# Mutational analysis of an antibody Fv against a mycobacterial ester cyclase

The target is an ester cyclase from Mycolicibacterium fortuitum.

Target sequence: MPPKVVDWMSSFMRAFPDMQHRPFQILADDDQAAFLIEITGNHTGSLALSDGNVLPPTGRALKLTISEFWKFTEGKVSEYRVIYDRIEFLAQIGIDAVPAAQ

Starting Fv, numbered sequentially along each chain: VH: QVQLQQSGAELVRPGTSVKVSCKASGYEFTNFNMEWIKQRPGQGLEWIGVIRTEFDDQNYNEKFRVKATLTADKSSSTAYMQLSSLTSDDSAVYFCARSIYDYWGQGTLVTVSA VL: DIVMTQAAPSVPVTPGESVSISCRSSKSVLLFFGFSNLFWFLQRPGQSPQVLIYRADERASGVPDRFSGSGSGTAFTLRISRVEAEDVGVYYCMQSLDDQGTFGSGTRLEIK

Here is the predicted structure of the unmutated complex.
Amino acid sequence: MPPKVVDWMSSFMRAFPDMQHRPFQILADDDQAAFLIEITGNHTGSLALSDGNVLPPTGRALKLTISEFWKFTEGKVSEYRVIYDRIEFLAQIGIDAVPAAQ
Amino acid sequence: QVQLQQSGAELVRPGTSVKVSCKASGYEFTNFNMEWIKQRPGQGLEWIGVIRTEFDDQNYNEKFRVKATLTADKSSSTAYMQLSSLTSDDSAVYFCARSIYDYWGQGTLVTVSA
Amino acid sequence: DIVMTQAAPSVPVTPGESVSISCRSSKSVLLFFGFSNLFWFLQRPGQSPQVLIYRADERASGVPDRFSGSGSGTAFTLRISRVEAEDVGVYYCMQSLDDQGTFGSGTRLEIK
């Protein structure tokens, strides 16, 4: 796993310690899988942001559809990709995704 | 201080229903889901289901899907579990716990007796 | 359906010794690239359960460092060093993948 992916996932797990990952559509072949997934959780832990700042818990609930793409090499996940709506994510936890212009 | 206060012991007849309450205090009720767990006397723990208090939706252990109904009242910060069509197999202590299981209720003994 | 197996129903221990309690899942309980959604609980006689370990290896707040968890995927271990009398009770593992909880059968820790 790329180290930045592990760090990013760890931050989410700490921020949403009750996070649930519910696949509802799965397409797979011999060495790859694609998923549509409902993610739920409550923002009850601190969230580390990419700029080094830490967002304190907001208490807001998250319910987000994401897509994931996995590749397997020798039975292990060798590539992990996630696509999600970051603006919707931030909005659900009460964060303005558009910085103030002035 | 976080507290989950459950309703008192119940003595009920087979074929009836019972409703157990779990009142939350010391935190914002909708910030955490509520889990329900069964423990028969001298036996292990069995997960019943979860209610997501913000969305008022549930997920159940399939064994309990017909037996248990989980609800929540945001205005009173109280979660409920109703057990239907009671049999002697339903005699147990029932716990509520908020998500991540850091706080548990004290348990509610339900006894089903003819 | 994931089955959680604790093979030992009881483990005797002398105070001051260390003990390990095992838990196996019938399927991998991995979440997000190696994170295991696995809890350990202690239930003391007459009490509600208390969480000891999150995500296989993270101690809950207030839990002494003589408790440690390890393992990944399908095999997990709770280790208790320097066992004390207050550690008596039943230890349960639990998985919570896909918003479905499953407890192990429990392992009773007994002082001999």

All structures and binding effects here are computational predictions, and none is an experimental measurement.

## CDR-L1 and CDR-L3

The first mutant changes VL Leu31 to Tyr in CDR-L1, where the leucine packs against Met13 in a target helix. The predicted effect is neutral, and the starting design remains the template. The tyrosine keeps that contact, lies against target Gln20 and His21, and hydrogen bonds to the His21 side chain and the backbone from Met19 to His21. Burying polar groups costs them their water, which may offset the new bonds.

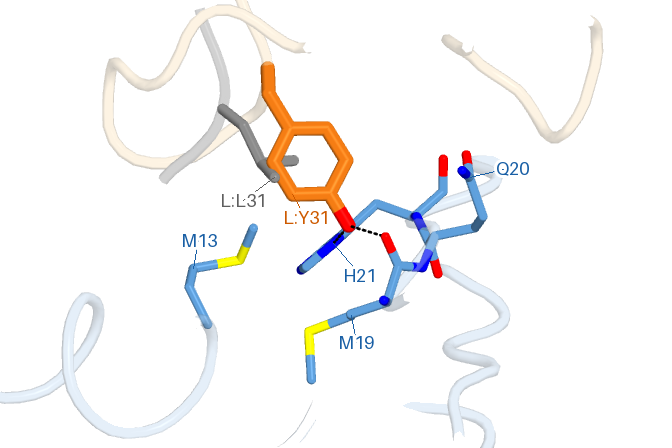
VL Leu31 to Tyr beside target Met13, Met19, Gln20 and His21, with the old side chain gray, the new one orange and target residues blue. Here and below, any dashes link polar atoms that lie close in one sampled model; the text goes by what most predictions agree on, which may be fewer bonds.

In CDR-L3, VL Asp98 makes a backbone hydrogen bond to Gln20 on a target strand. Changing Asp98 to Pro gives a mutant that ranks lower. It has no reliable modelled pose, so its contacts are unknown. Proline lacks an amide hydrogen and restricts the backbone, either of which could disturb this loop.

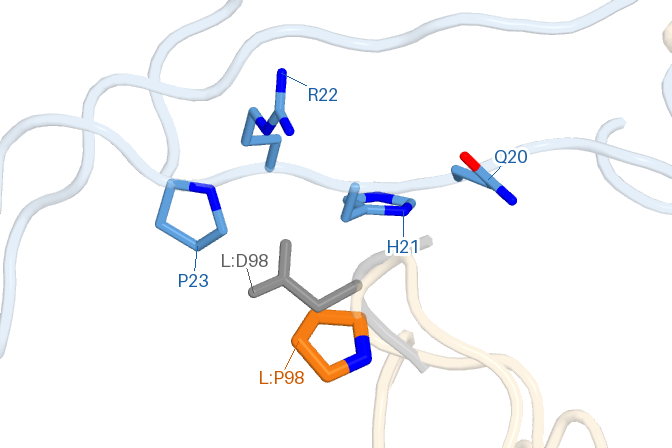
VL Asp98 to Pro, with target Gln20, His21, Arg22 and Pro23.

The neighboring mutation, VL Asp99 to Gly, replaces a residue that rests against target Gln20 and forms a backbone hydrogen bond with it. The predicted effect is negative, and again the complex cannot be modelled with confidence. Glycine removes the side chain and may leave the loop too flexible.

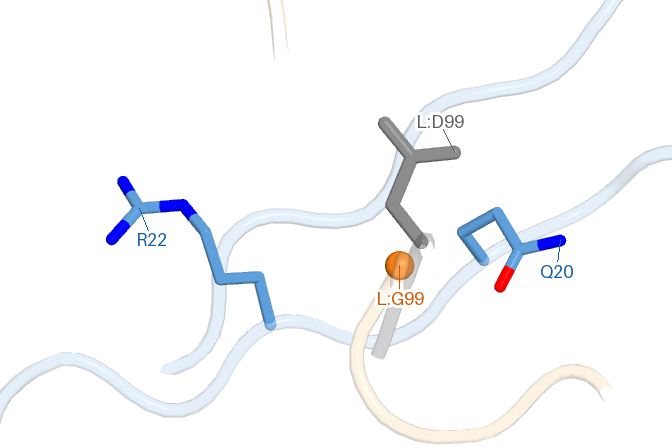
VL Asp99 to Gly, with target Gln20 and Arg22.

## CDR-H2 and CDR-H1

VH Phe55 in CDR-H2 lies against Ala61 and Lys63 on a target strand. The mutant carrying Phe55 to Leu ranks higher and becomes the template. Leucine keeps both contacts, and the adjacent VH Glu54 gains a hydrogen bond to the backbone of target Ala61. The smaller side chain probably lets the loop settle against the strand while still covering the alanine methyl and the lysine's hydrocarbon stem.

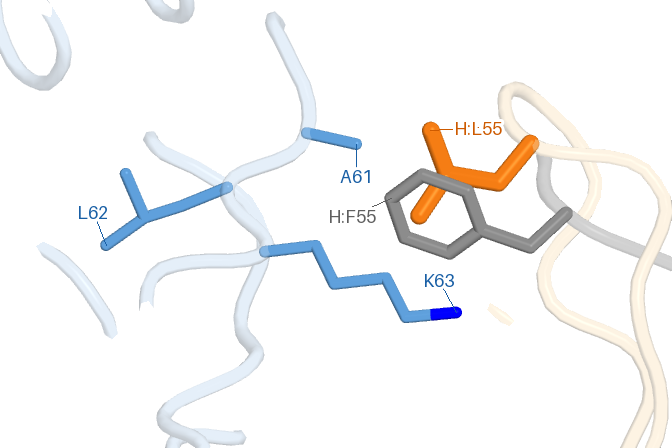
VH Phe55 to Leu, with target Ala61, Leu62 and Lys63.

In CDR-H1, VH Asn31 to Ser alters a residue that touches target Gly59. The mutation is predicted to be beneficial and is carried forward. Serine maintains the contact and adds a hydrogen bond to the Gly59 backbone. Glycine leaves its main chain exposed, and a short polar side chain seems well suited to approaching it.

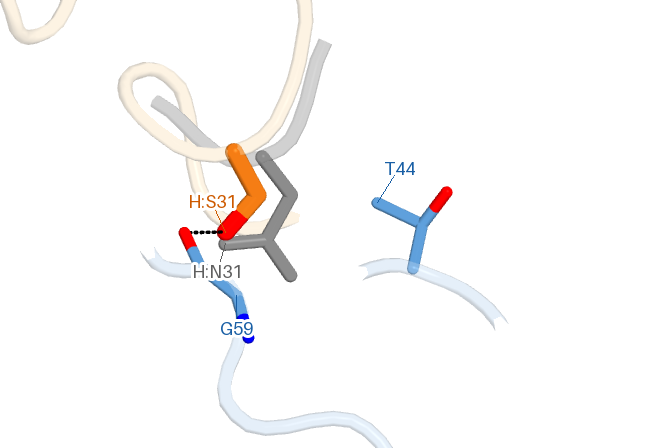
VH Asn31 to Ser, with target Thr44 and Gly59.

The same position is next changed from VH Ser31 to Glu, replacing the hydroxyl bonded to target Gly59. This mutant ranks far lower, and Ser31 stays. No dependable pose is obtained, but a longer, charged side chain plausibly fits poorly so close to the target backbone.

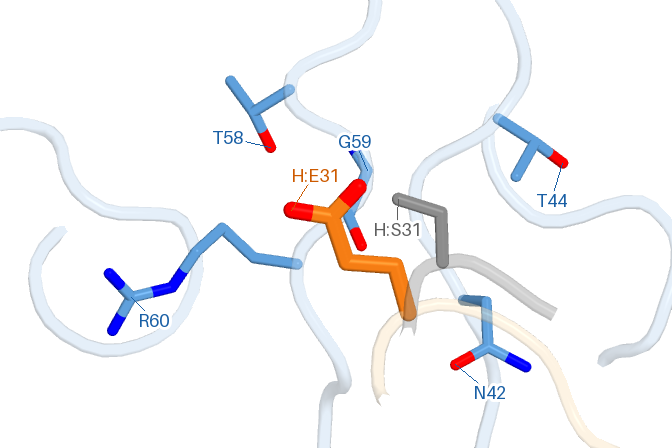
VH Ser31 to Glu, with target Asn42, Thr44, Thr58, Gly59 and Arg60.

VH Phe32 to His changes the ring that packs against Thr44 in a target loop. The predicted effect is positive, and the mutant becomes the template. Histidine still contacts Thr44, while VH Ser31 loses its hydrogen bond to target Gly59, so that bond is evidently dispensable. The contacts do not explain the gain, although a smaller, more polar ring may suit the threonine.

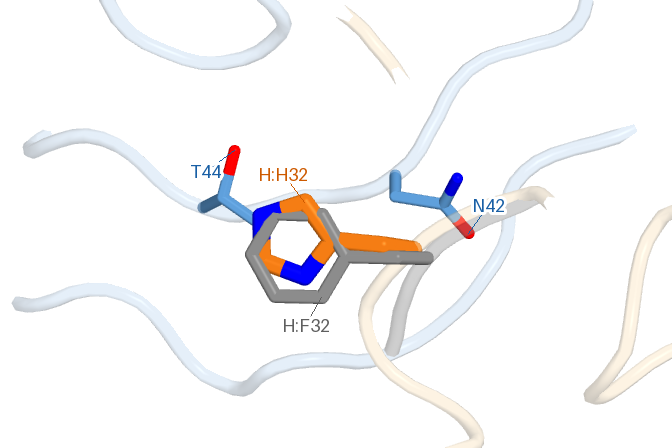
VH Phe32 to His, with target Asn42 and Thr44.

## CDR-L3 and CDR-H2 along the target strands

VL Asp99, whose backbone bonds to target Gln20, is now changed to Gln. The mutation is predicted to be strongly deleterious. Glutamine retains the backbone bond, packs against Gln20 and reaches target Thr40 with a new hydrogen bond, but VL Ser96 loses its side-chain bond to Gln20. Since glycine also ranks lower here, the short, negatively charged side chain of aspartate may be what matters.

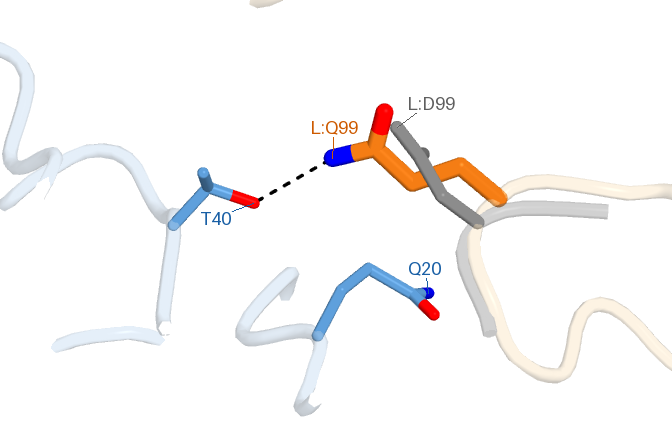
VL Asp99 to Gln, with target Gln20 and Thr40.

VH Arg52 to Lys shortens a CDR-H2 side chain that sits near the like charge of target Lys63. The ranking is essentially unchanged, and the template keeps arginine. Lysine avoids that close approach and hydrogen bonds to target Thr40. Elsewhere, VL Asp98 regains a backbone bond to target Gln20, and VL Arg55 loses contact with target Met13. These small shifts appear to cancel.

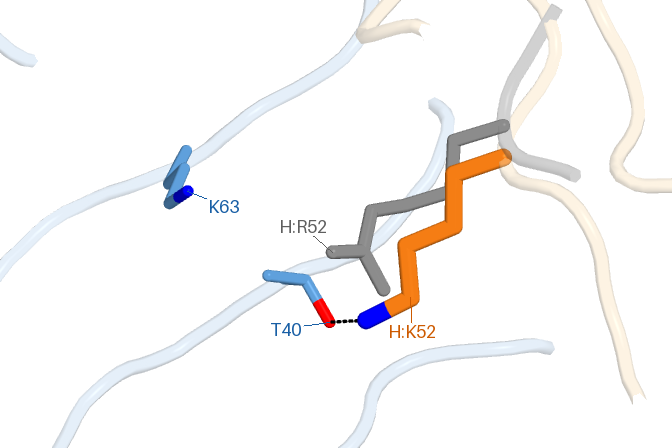
VH Arg52 to Lys, with target Thr40 and Lys63.

VH Leu55, in contact with target Ala61 and Lys63, is changed to Trp. The predicted effect is strongly negative. Tryptophan extends the packing to target Leu62, and VL Phe35 gains contact with target Ser10. However, VH Glu54 loses its packing and salt bridge with target Arg60, along with its hydrogen bond to the Ala61 backbone. The bulky indole probably pushes its neighbor away from the strand.

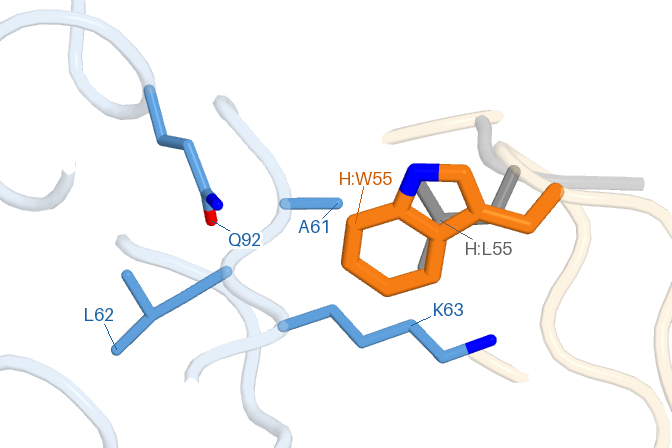
VH Leu55 to Trp, with target Ala61, Leu62, Lys63 and Gln92.

VL Ser96 in CDR-L3 hydrogen bonds to target Gln20 through both its backbone and its side chain. With Ser96 to Arg, the design ranks higher, and this mutant is the new template. Only the backbone bond remains, and the arginine side chain finds no new target partner. The contacts therefore leave the gain unexplained, though an effect on loop shape or local charge is possible.

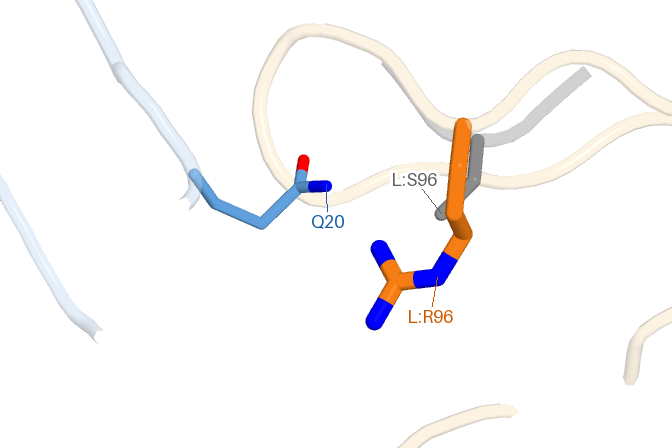
VL Ser96 to Arg, with target Gln20.

## CDR-H3 and CDR-H2

VH Ile100 to Val trims a CDR-H3 side chain that packs against Pro17 and Asp18 in a target loop. The mutation is predicted to be neutral and is not adopted. Valine preserves both contacts, suggesting that a compact, branched side chain is sufficient here.

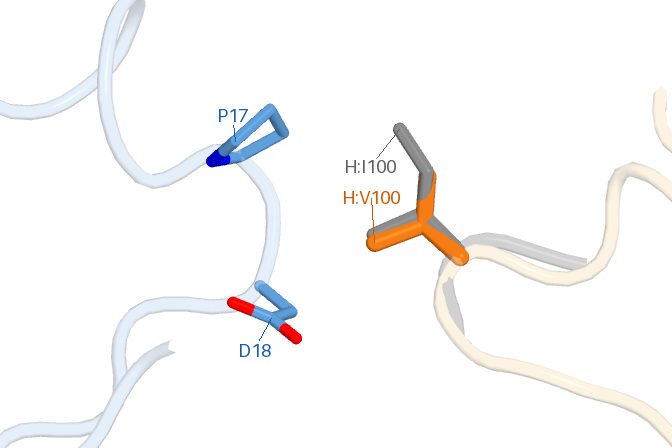
VH Ile100 to Val, with target Pro17 and Asp18.

Back in CDR-H2, VH Leu55 to Val shortens the residue covering target Ala61 and Lys63. This mutant ranks lower. Valine makes no persistent target contact, and VH Glu54 no longer packs against target Arg60. VH Asp57 and VL Asp99 form salt bridges with target Arg22, which also comes close to the like charge of VH Arg52. Valine seems too short to reach the strand, whereas phenylalanine and especially tryptophan seem too bulky.

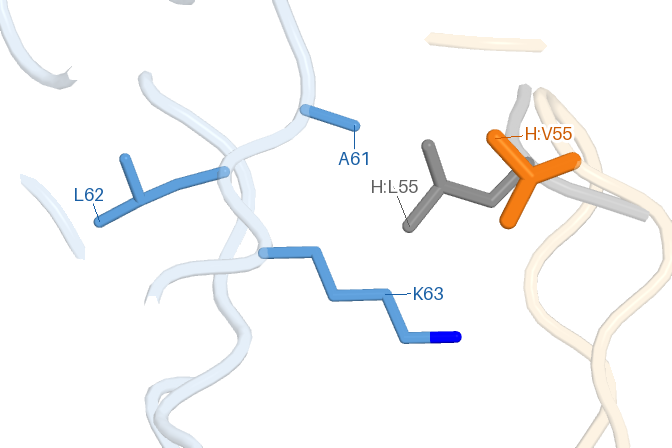
VH Leu55 to Val, with target Ala61, Leu62 and Lys63.

VH Asp57, farther along the loop, forms a salt bridge with target Lys63. For Asp57 to Trp, the predicted effect is negative. The indole lies across target Glu38, Thr40 and Lys63 but cannot pair with the lysine's charge as aspartate does. Broader packing on this polar surface apparently fails to replace the salt bridge.

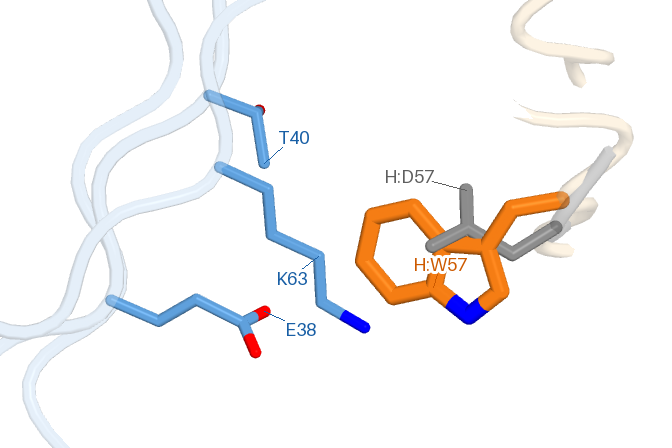
VH Asp57 to Trp, with target Glu38, Thr40 and Lys63.

VH Ile100 to Tyr places an aromatic ring where isoleucine meets target Pro17 and Asp18. The mutant ranks much lower, so isoleucine stays. Tyrosine touches Pro17 but loses Asp18. Given that valine is tolerated, the site probably lacks room for a long, rigid ring.

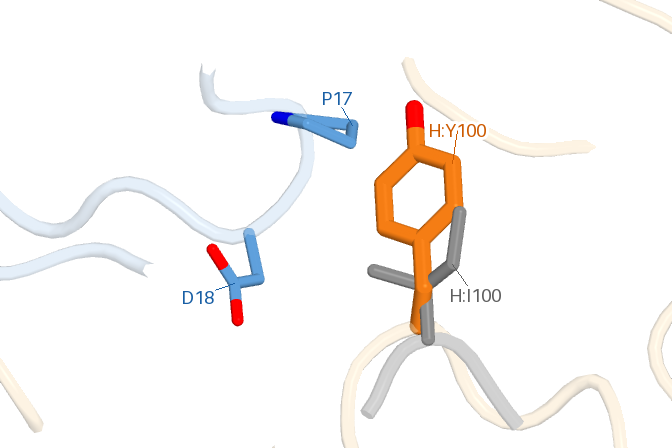
VH Ile100 to Tyr, with target Pro17 and Asp18.

## The light-chain side of the interface

In the current template, VL Phe32 of CDR-L1 packs against target Met1, His21, Glu68 and Trp70. Changing Phe32 to Leu leaves the ranking about the same, and phenylalanine is retained. Leucine keeps only Trp70 from that set and picks up target Tyr80. This partly aromatic patch appears to accept either hydrophobic side chain.

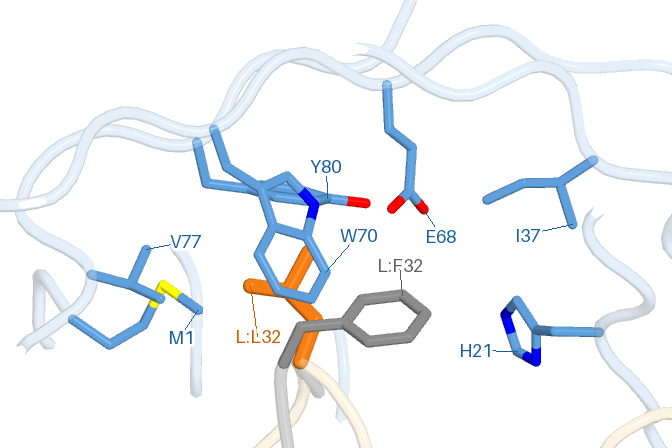
VL Phe32 to Leu, with target Met1, His21, Ile37, Glu68, Trp70, Val77 and Tyr80.

VL Arg96, bonded through its backbone to target Gln20, is changed to Phe. The mutation is predicted to be deleterious. Phenylalanine keeps the bond and packs against Gln20, and VL Asp98 also gains a backbone bond to that residue, while VH Arg52 moves near the like charge of target Lys63. That repulsion may contribute. Both serine and phenylalanine rank below arginine, which would also fit a preference for positive charge at this position.

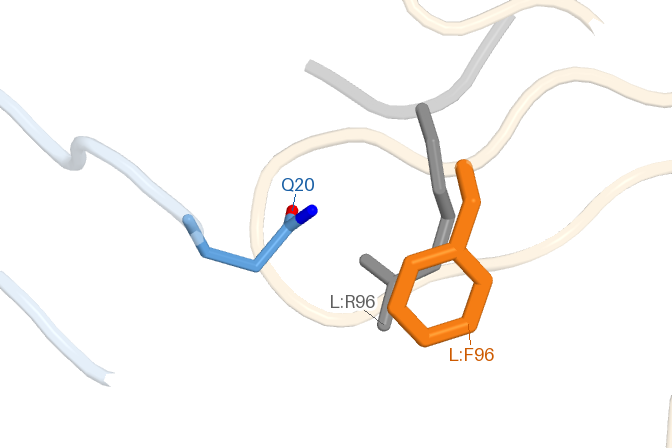
VL Arg96 to Phe, with target Gln20.

VL Asp98 to Tyr replaces a residue that now only grazes the target strand from Gln20 to Pro23. The predicted effect is neutral, and the template is unchanged. Tyrosine rests against target Pro23, a peripheral contact that seems to add little. Tolerance of so different a side chain suggests that the earlier proline penalty arises from the backbone.

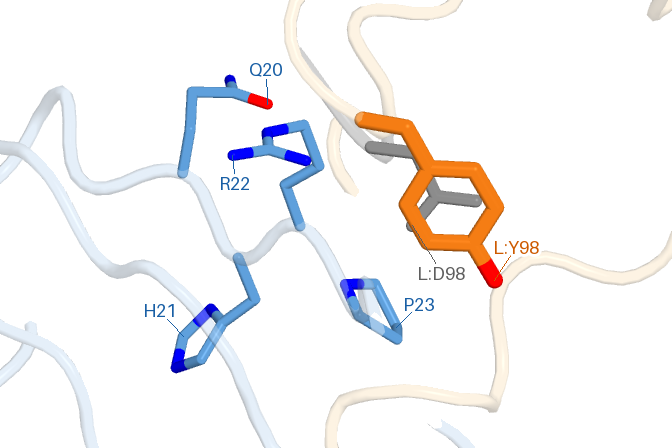
VL Asp98 to Tyr, with target Gln20, His21, Arg22 and Pro23.

## The resulting interface

The best design combines VH Asn31 to Ser, VH Phe32 to His, VH Phe55 to Leu and VL Ser96 to Arg. It ranks far higher than the starting Fv, and its interface is predicted with confidence.

Best design: VH: QVQLQQSGAELVRPGTSVKVSCKASGYEFTSHNMEWIKQRPGQGLEWIGVIRTELDDQNYNEKFRVKATLTADKSSSTAYMQLSSLTSDDSAVYFCARSIYDYWGQGTLVTVSA VL: DIVMTQAAPSVPVTPGESVSISCRSSKSVLLFFGFSNLFWFLQRPGQSPQVLIYRADERASGVPDRFSGSGSGTAFTLRISRVEAEDVGVYYCMQRLDDQGTFGSGTRLEIK

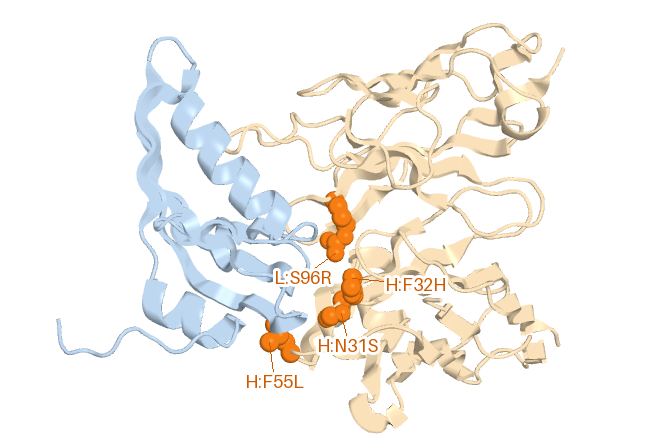
The whole final complex, with the target pale blue, the binder pale orange and the side chains that differ from the start as orange spheres.

On the heavy-chain side, the predictions favor side chains of modest size along the target strand from Gly59 to Lys63. VH position 31 does best with a small polar residue, and position 55 with the intermediate reach of leucine. Acidic residues flank the leucine, with VH Glu54 pairing with target Arg60 and VH Asp57 with target Lys63. Histidine is preferred to phenylalanine at VH 32, against target Thr44, and VH 52 accepts arginine or lysine near target Thr40. VH 100 calls for isoleucine or valine against target Pro17 and Asp18. The modelled hydrogen bonds from VH Asn33 to target Asn42 and from VH Ser99 to target Asp18 persist, but neither position is tested.

On the light-chain side, CDR-L3 holds target Gln20 through backbone hydrogen bonds, and the predictions favor arginine at VL 96 and aspartate at VL 99. CDR-L1 supplies hydrophobic cover, with VL Leu30 and Phe32 on target Trp70, and VL Phe33 and Phe35 on the target helix around Met9. Leucine serves about as well at VL 32.

The predictions disfavor large rings at VH 55, 57 and 100 and at VL 96, valine at VH 55, glutamate at VH 31, proline at VL 98, and glycine or glutamine at VL 99. Extra contacts alone do not raise the ranking against this target, which appears to reward close fit and intact charge pairs.